# Fitting a nanobody to a bacterial thiamine-binding protein

This site posed a mixed chemical problem: hydrophobic side chains on strands, loops and a helix lay beside arginines, so a binder had to cover greasy surface while accommodating positive charge. The target was a bacterial protein with a thiamine-binding protein domain, and the binder was a nanobody. Nothing here was measured; every structure and outcome was predicted.

Target: MLVLFSTFPVDKGESLSSEVARVIQLIDDSGLNYQTTAMGTLIEGEWDQVMALVKQCHMALRQSSRRVYTRLTIDDREGAKDQLTGKVASIETRLGKGIRK

Starting nanobody: EVQLVESGGGLVQPGGSLRLSCAASDYISSFDMIGWYRQAPGKGREFVAAIIDNVETEYADSVKGRFTISRDNSKNTVYLQMNSLRAEDTAVYYCAAFSSGLGGSEYWGQGTQVTVSS

Structure prediction before any mutation:
């Protein structure tokens, strides 16, 4: 299962970048395959693993913010795996550089 | 590379109105959140109002019913209509935009002064 995920606090924005960095750290600590993109974070994993991580990230922000906005797009294909390496590498090849520049 | 330029600040009497403008150098629809923050002397920056995901809005409780955020995509501009201004609204008002991608990106304008004085 591949998901595009973003979550951020609303009304507490003095440290939005640090809050998003904290979310990325939680995703990295999960051991799931992920890739940051300009449109959010791509995460690959099994349904229960990904949804537990999404909940953890959202709730971590809700501890310090009254309103958290979360978007989740799910692409769930029978038998699909290793989708991150192929898709992200193709995007970077077409751009002629790494995304993080 | 994103540039945000505020305008419309000034001196106004209590009960008066101002309209702030924020002109963006990139499409305002490309941001996850774009809106307004303010900072009074000796205080931290506080949230005022934002457009979220191009469809939702949020306001700080202290400004609900008095301030209205809006946008004009054709001018690439976000507005803050401030009515019934009070002395406690005196601050530098910053336009800010946020994208959650690539670990989060924040863009800030230089600010515009709003002074509410009797």
């Amino acid at each position: 299962m591949l998901v595009l995920f973003s979550t951020f606090p609303v009304d507490k924005g003095e440290s939005l970048s640090s809050e998003v960095a904290r979310v990325i750290q939680l995703i990295d600590d999960s051991g799931l395959n992920y890739q940051t993109t300009a449109m959010g974070t791509l995460i690959e994993g099994e349904w229960d693993q990904v949804m537990a991580l999404v909940k953890q990230c959202h709730m971590a922000l809700r501890q310090s913010s009254r309103r958290v906005y979360t978007r989740l797009t799910i692409d769930d294909r029978e038998g699909a795996k290793d989708q991150l390496t192929g898709k992200v590498a193709s995007i970077e090849t077409r751009l002629g550089k790494g995304i993080r520049k | 590379e994103v540039q945000l330029v505020e305008s419309g600040g000034g001196l106004v009497q209590p009960g008066g109105s101002l309209r702030l403008s924020c002109a963006a150098s990139d499409y305002i629809s490309s941001f996850d959140m774009i809106g307004w923050y303010r900072q009074a002397p000796g205080k931290g920056r506080e949230f005022v109002a934002a457009i979220i995901d191009n469809v939702e809005t949020e306001y700080a409780d202290s400004v609900k019913g008095r301030f209205t955020i809006s946008r004009d995509n054709s001018k690439n501009t976000v507005y803050l209509q401030m009515n019934s201004l009070r002395a406690e609204d005196t601050a530098v008002y910053y336009c800010a935009a946020f994208s959650s991608g690539l670990g989060g990106s924040e863009y800030w304008g230089q600010g515009t002064q709003v002074t509410v004085s009797s």

Numbering ran sequentially along each chain, without an antibody scheme. Each candidate mutated the incumbent, the best nanobody so far.

## 1. E56L+E58D+S100A+L102G

In CDR2, Glu56 and Glu58 paired with target Arg67, and Glu58 also touched Val10. In CDR3, Ser100 grazed target Phe8, while Leu102 lay against Thr37 and Ala38. Our model estimated that these mutations boosted binding, making this the incumbent.

Leu56 packed on target Tyr69, Asp58 paired with both Arg66 and Arg67, and Gly102 kept the backbone hydrogen bond to Thr37. One acid serving two arginines plausibly freed position 56 for hydrophobic packing, though no mutation was isolated.

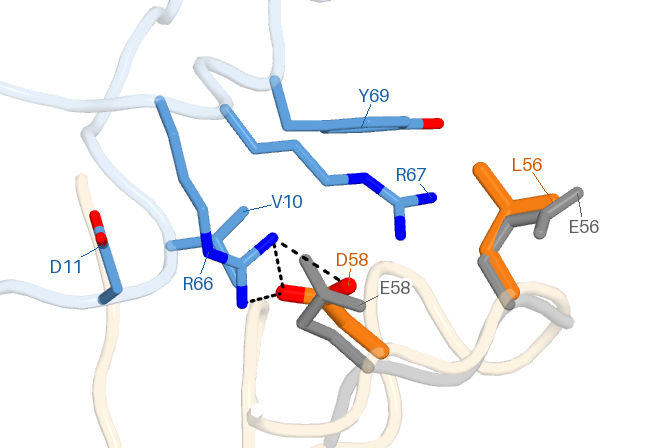
E58D and E56L near target Arg66, Arg67 and Tyr69, with old side chains gray, new ones orange and target residues blue. Dashes in these pictures mark polar contacts in a single prediction; only those that persist from model to model count as bonds in the text.

## 2. D53H+L56F+G103K

Asp53 formed a salt bridge with target Arg71 and a hydrogen bond with Tyr69. Leu56 touched Tyr69, and Gly103 skimmed the target's helix. Once mutated, the nanobody became a much weaker predicted binder.

Phe56 still met Tyr69 and Lys103 added little. His53 offered Arg71 a hydrogen bond in place of the salt bridge, a likely cost.

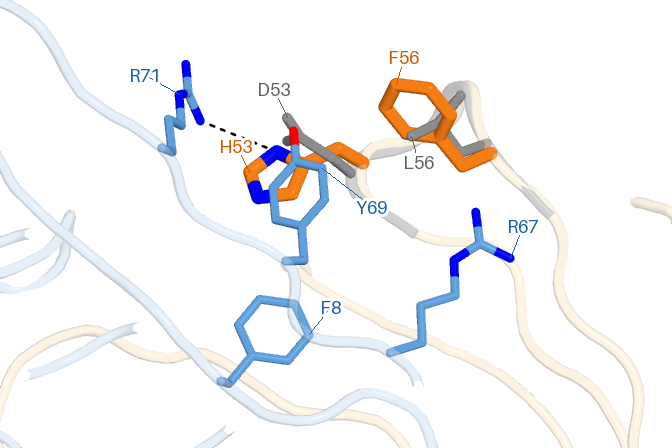
D53H and L56F near target Tyr69 and Arg71.

## 3. D32E+G101K+G102V

CDR1's Asp32 touched target Phe8 and paired with Arg71. Gly101 brushed target Ala38, and Gly102 bonded to Thr37's backbone. According to the prediction, this variant bound worse than the incumbent.

Glu32 and Val102 preserved those interactions, and Lys101 packed on Ala38, so the contacts left the loss unexplained.

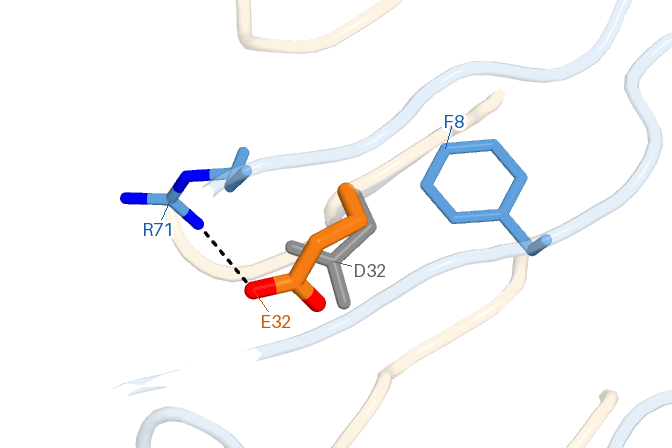
D32E beside target Phe8 and Arg71.

## 4. E106L

CDR3's Glu106 packed against and hydrogen-bonded to target Leu16 and Ser17. Following E106L, the nanobody was predicted to bind more strongly and became the incumbent.

Leu106 touched target Glu14 instead, and binder Ala100 settled onto Phe8. Perhaps the hydrogen bonds had not repaid the cost of stripping water from a carboxylate at that spot.

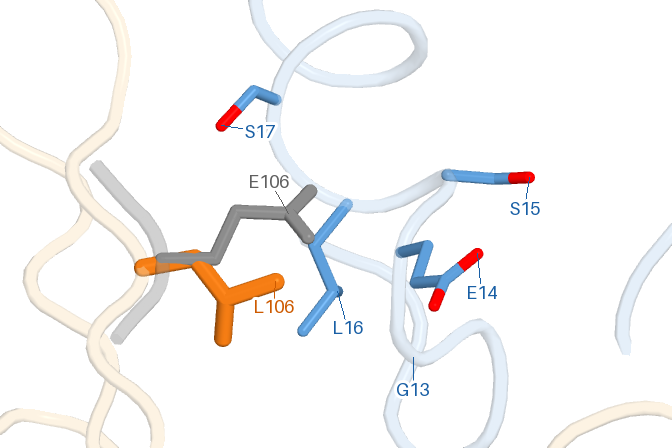
E106L near target Glu14, Leu16 and Ser17.

## 5. M33T+G101S+G103P+G104N

CDR1's Met33 covered target Phe8, Val10 and Leu16, while the three CDR3 glycines made only glancing contact. With these mutations, the incumbent was expected to remain by far the better binder.

No reliable pose emerged. Shrinking a hydrophobic contact or stiffening the loop could each have been responsible.

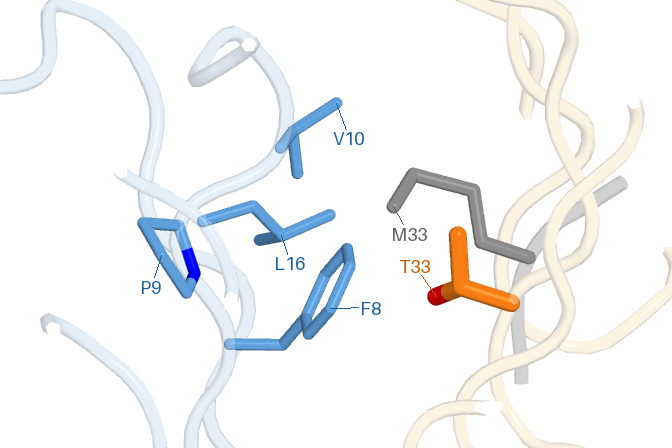
M33T with target Phe8, Val10 and Leu16.

## 6. I52S+D58E+G104F

CDR2's Ile52 packed on target Phe8, Val10 and Tyr69. Asp58 held Arg66 and Arg67, and Gly104 skimmed Ser17 and Val20. Checked in silico, the combination looked like a major downgrade.

The binder could not be placed confidently. A small, polar serine facing that hydrophobic cluster was one suspect.

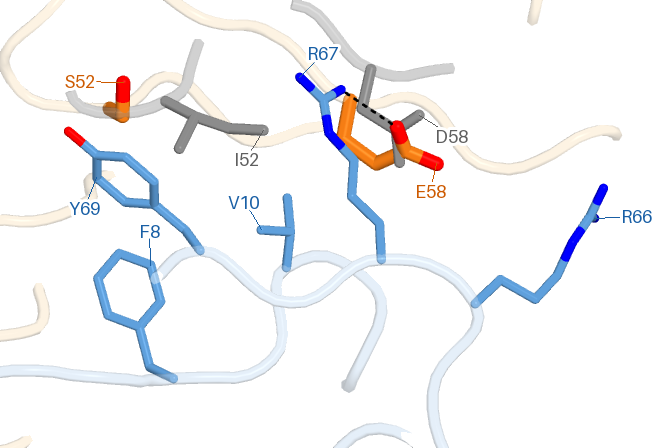
D58E and I52S near target Phe8, Val10, Arg66 and Arg67.

## 7. I52L+D58E+G102L

Ile52 sat on the target's hydrophobic cluster, Asp58 between two arginines, and Gly102 against Thr37's backbone. Our model estimated that these mutations sharply diminished binding.

Glu58 kept both salt bridges and Leu102 added packing, but Leu52 and binder Ala100 both lost target Phe8. Poorer coverage of that ring may have outweighed the additions.

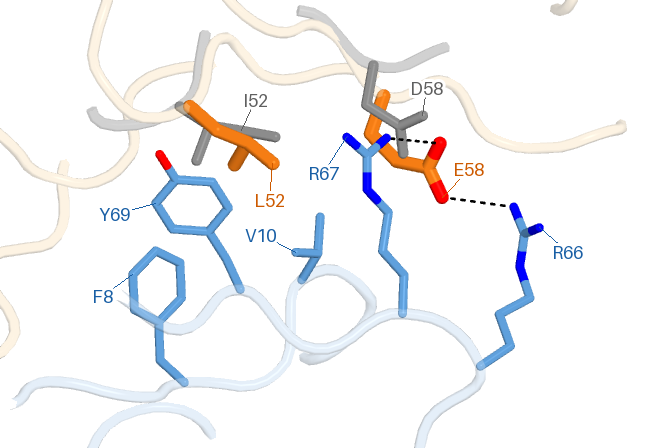
I52L and D58E near target Phe8, Val10, Arg66 and Arg67.

## 8. G103L+G104Y+L106D

Gly103 and Gly104 only grazed the target's helix around Ser17 and Val20, while Leu106 touched Glu14. Once these mutations were introduced, the nanobody became a tighter predicted binder and the new incumbent.

Leu103 packed on target Thr36, Thr37 and Ala38, taking over the backbone bond to Thr37 from binder Gly102. Tyr104 covered target Leu16, Ser17 and Val20, and Asp106 made no lasting contact. The two larger side chains probably buried underused surface, although their contributions were not separated.

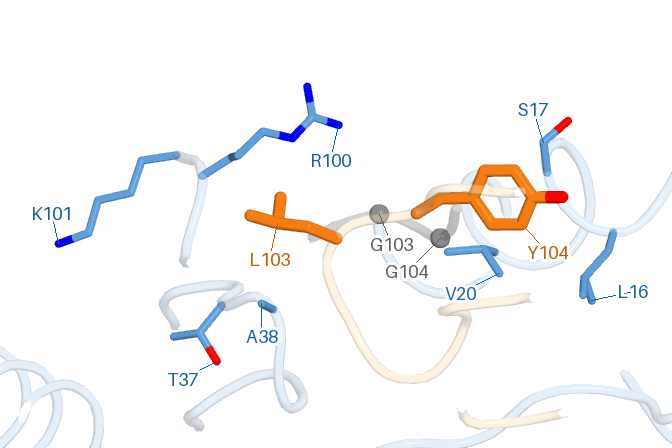
G103L and G104Y near target Leu16, Val20, Thr37 and Ala38.

## 9. M33I+G102Y+Y104V

Met33 now touched target Phe8 and Val10, Gly102 hovered near Thr37, and Tyr104 covered the helix. According to the prediction, this variant bound far worse than the incumbent.

Ile33 and Val104 kept their partners, and Tyr102 reached target Thr36 and Lys101. However, binder Gly101 lost its backbone bond to target Ser6 and Ala100 left Leu16, suggesting a disturbed CDR3.

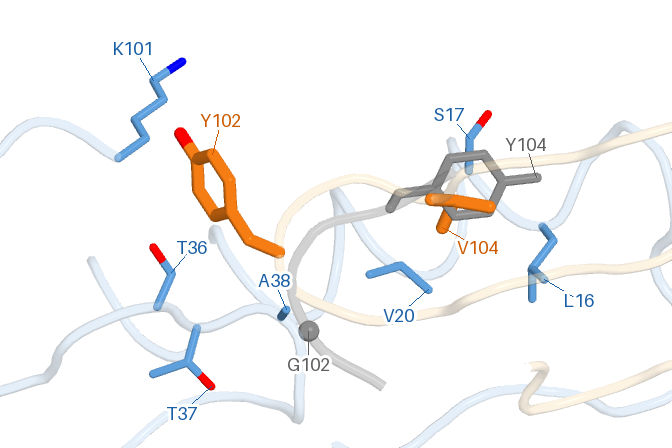
Y104V and G102Y near target Leu16, Val20, Thr36 and Lys101.

## 10. D32L

Asp32 rested on target Phe8 and paired with Arg71. Following D32L, the nanobody was predicted to bind much more weakly.

Leu32 packed on Phe8 and Tyr69, but the salt bridge vanished and binder Ile52 lost Phe8. Extra hydrophobic contact apparently could not replace a countercharge for Arg71, even with binder Asp53 still present.

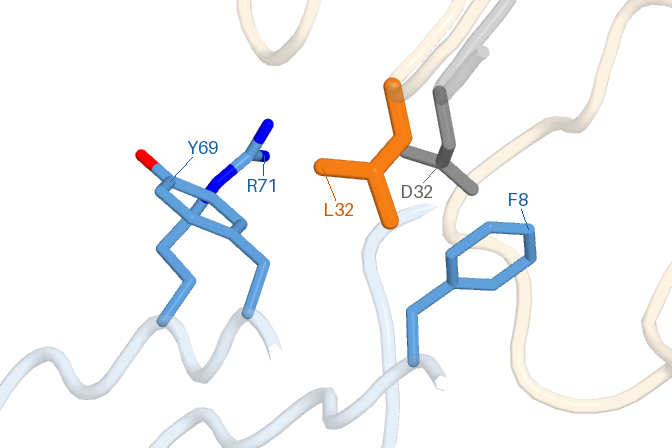
D32L beside target Phe8, Tyr69 and Arg71.

## 11. F98H

CDR3's Phe98 lay against target Gly13 and Leu16. With F98H, the incumbent was expected to stay the better binder.

His98 kept only Leu16, and framework Tyr37 lost its hydrogen bond to target Gly13. The smaller, more polar ring probably fitted this corner less well.

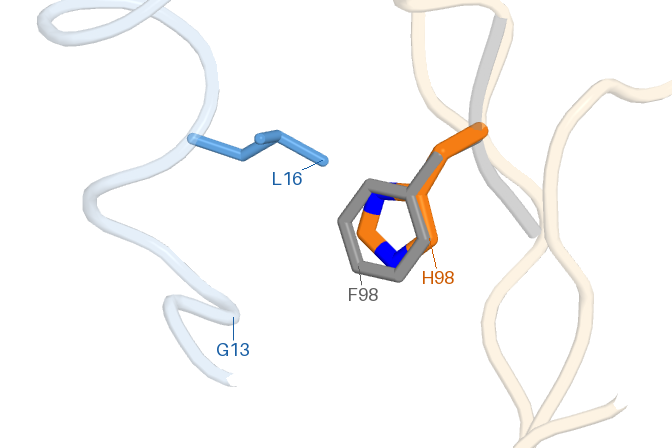
F98H with target Gly13 and Leu16.

## 12. Y59F+F98M+G101S

CDR2's Tyr59 barely reached target Arg66, Phe98 covered Gly13 and Leu16, and Gly101 bonded to Ser6. Checked in silico, this candidate looked like a steep downgrade.

Phe59 had no steady partner, Met98 traded Gly13 for Phe8, and Ser101 touched Ala38 without the Ser6 bond. Either CDR3 mutation could have unsettled the loop.

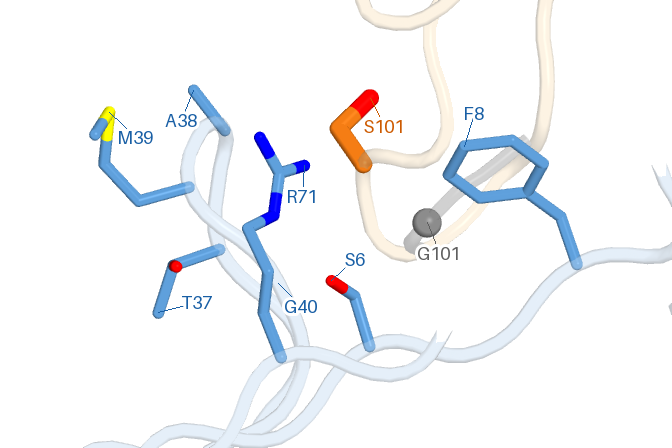
G101S near target Ser6, Thr37 and Ala38.

## 13. G102Y

Gly102 only brushed the target around Thr37. Our model estimated that G102Y greatly diminished binding.

Tyr102 packed on Thr37 and Ala38 and bonded to Thr37's backbone, but the pose shifted, pulling binder Tyr37 and Phe98 off target Gly13. A bulky residue here seemed to win local contacts at the expense of overall fit, consistent with the losing candidates that carried valine, leucine or tyrosine at 102.

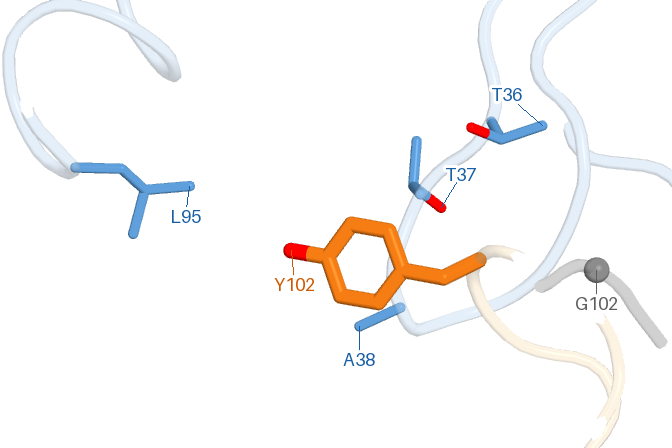
G102Y near target Thr36, Thr37 and Ala38, with the old binder superimposed on the new pose.

## 14. D32L+I52D+G101E+L103Y

Asp32 paired with target Arg71, Ile52 covered the Phe8 cluster, Gly101 bonded to Ser6, and Leu103 lay along Thr36 to Ala38. Once mutated, the nanobody became a far weaker predicted binder.

No dependable pose was found. D32L had already been costly alone, and an acid facing the hydrophobic cluster probably added to the damage.

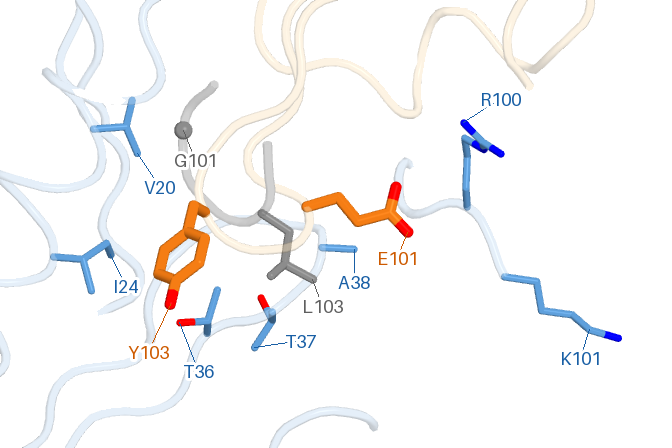
L103Y and G101E near target Val20, Thr37 and Ala38.

## 15. Y59I

Tyr59 made only marginal contact with target Arg66. According to the prediction, the Y59I variant bound about as well as the incumbent, which stayed.

Ile59 was equally peripheral, suggesting that this side chain contributed little.

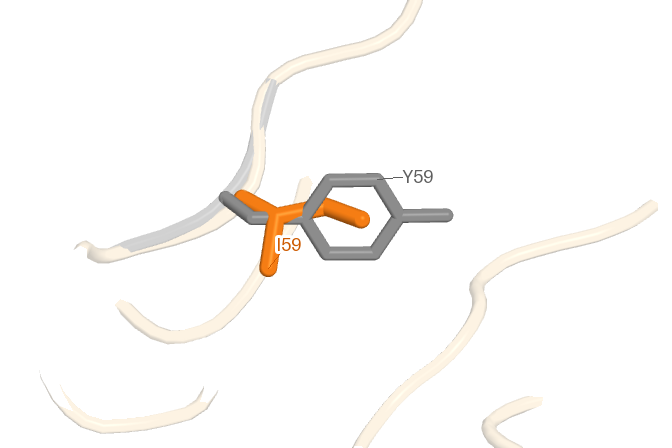
Y59I, with no target residue close enough to draw.

## 16. L56I+D58E+A100T+L103G

Leu56 touched target Tyr69, Asp58 held Arg66 and Arg67, Ala100 met Phe8 and Leu16, and Leu103 gripped the Thr37 region. Following these mutations, the nanobody was predicted to bind much more weakly.

The pose moved. Ile56 kept Tyr69, but Glu58 lost Arg66, Thr100 traded Leu16 for Ser6, and Gly103 gave up the leucine's contacts. Several losses probably compounded.

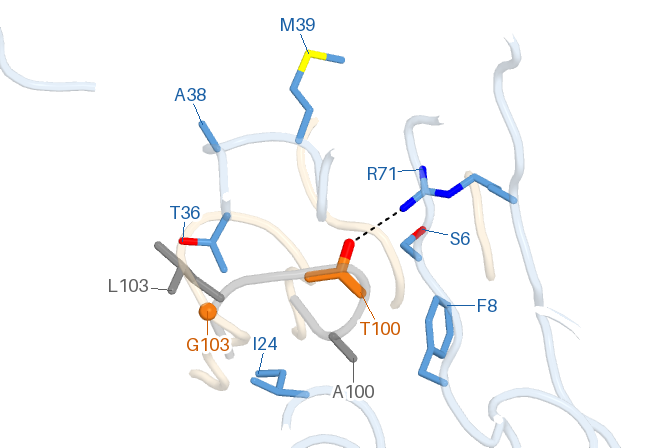
A100T and L103G near target Ser6, Phe8, Ile24 and Thr36.

## 17. L103F

Leu103 packed on target Thr36, Thr37 and Ala38 and bonded to Thr37's backbone. With L103F, the incumbent was expected to be roughly matched, and it was retained.

Phe103 lost Ala38 but kept both threonines and the bond, so either hydrophobic shape seemed adequate.

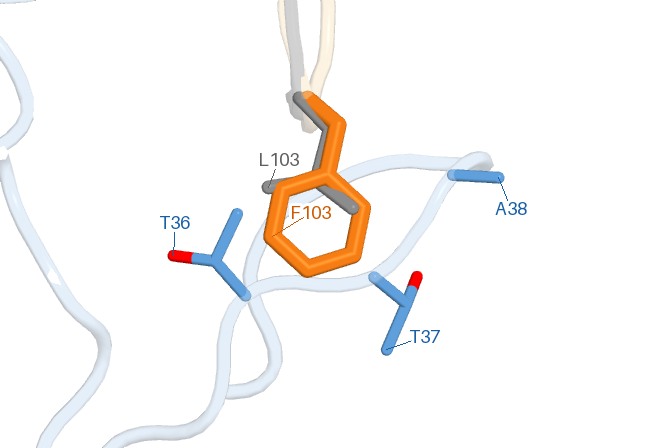
L103F near target Thr36, Thr37 and Ala38, with the old binder superimposed on the new pose.

## What the predictions favored

Candidate 8 was the overall best, with a confidently modelled interface and far better predicted binding than the start. It carried E56L+E58D+S100A+L102G+G103L+G104Y+E106D.

Final nanobody: EVQLVESGGGLVQPGGSLRLSCAASDYISSFDMIGWYRQAPGKGREFVAAIIDNVLTDYADSVKGRFTISRDNSKNTVYLQMNSLRAEDTAVYYCAAFSAGGLYSDYWGQGTQVTVSS

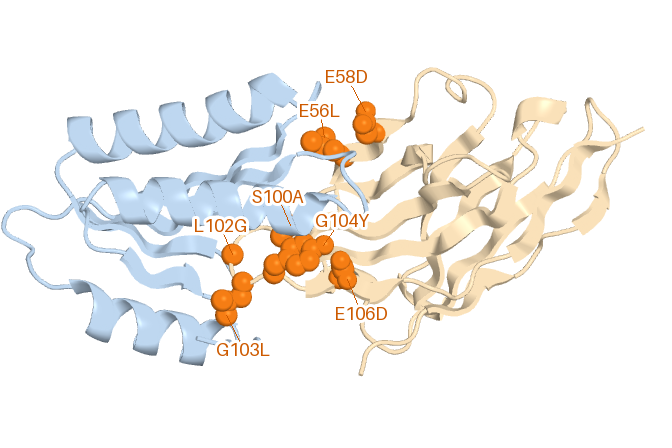
The final complex, with the target pale blue, the binder pale orange and side chains differing from the start as orange spheres.

The predictions favored hydrophobic cover for target Phe8, Val10 and Tyr69, supplied by binder Met33, Ile52 and Leu56. They favored acids beside it: Asp32 and Asp53 for target Arg71, and Asp58 for Arg66 and Arg67. In CDR3, they preferred Phe98 against target Gly13 and Leu16, small residues at 100 to 102, leucine or phenylalanine at 103 against Thr37, and Tyr104 on the helix. Several of these preferences rested on combined mutations.

The clearest things to avoid, each tested singly, were replacing the acid at 32 with leucine, putting histidine at 98, keeping glutamate at 106 against the helix, and crowding 102 with tyrosine. Extra contacts were not favored when they cost a charge pair or displaced the rest of the interface.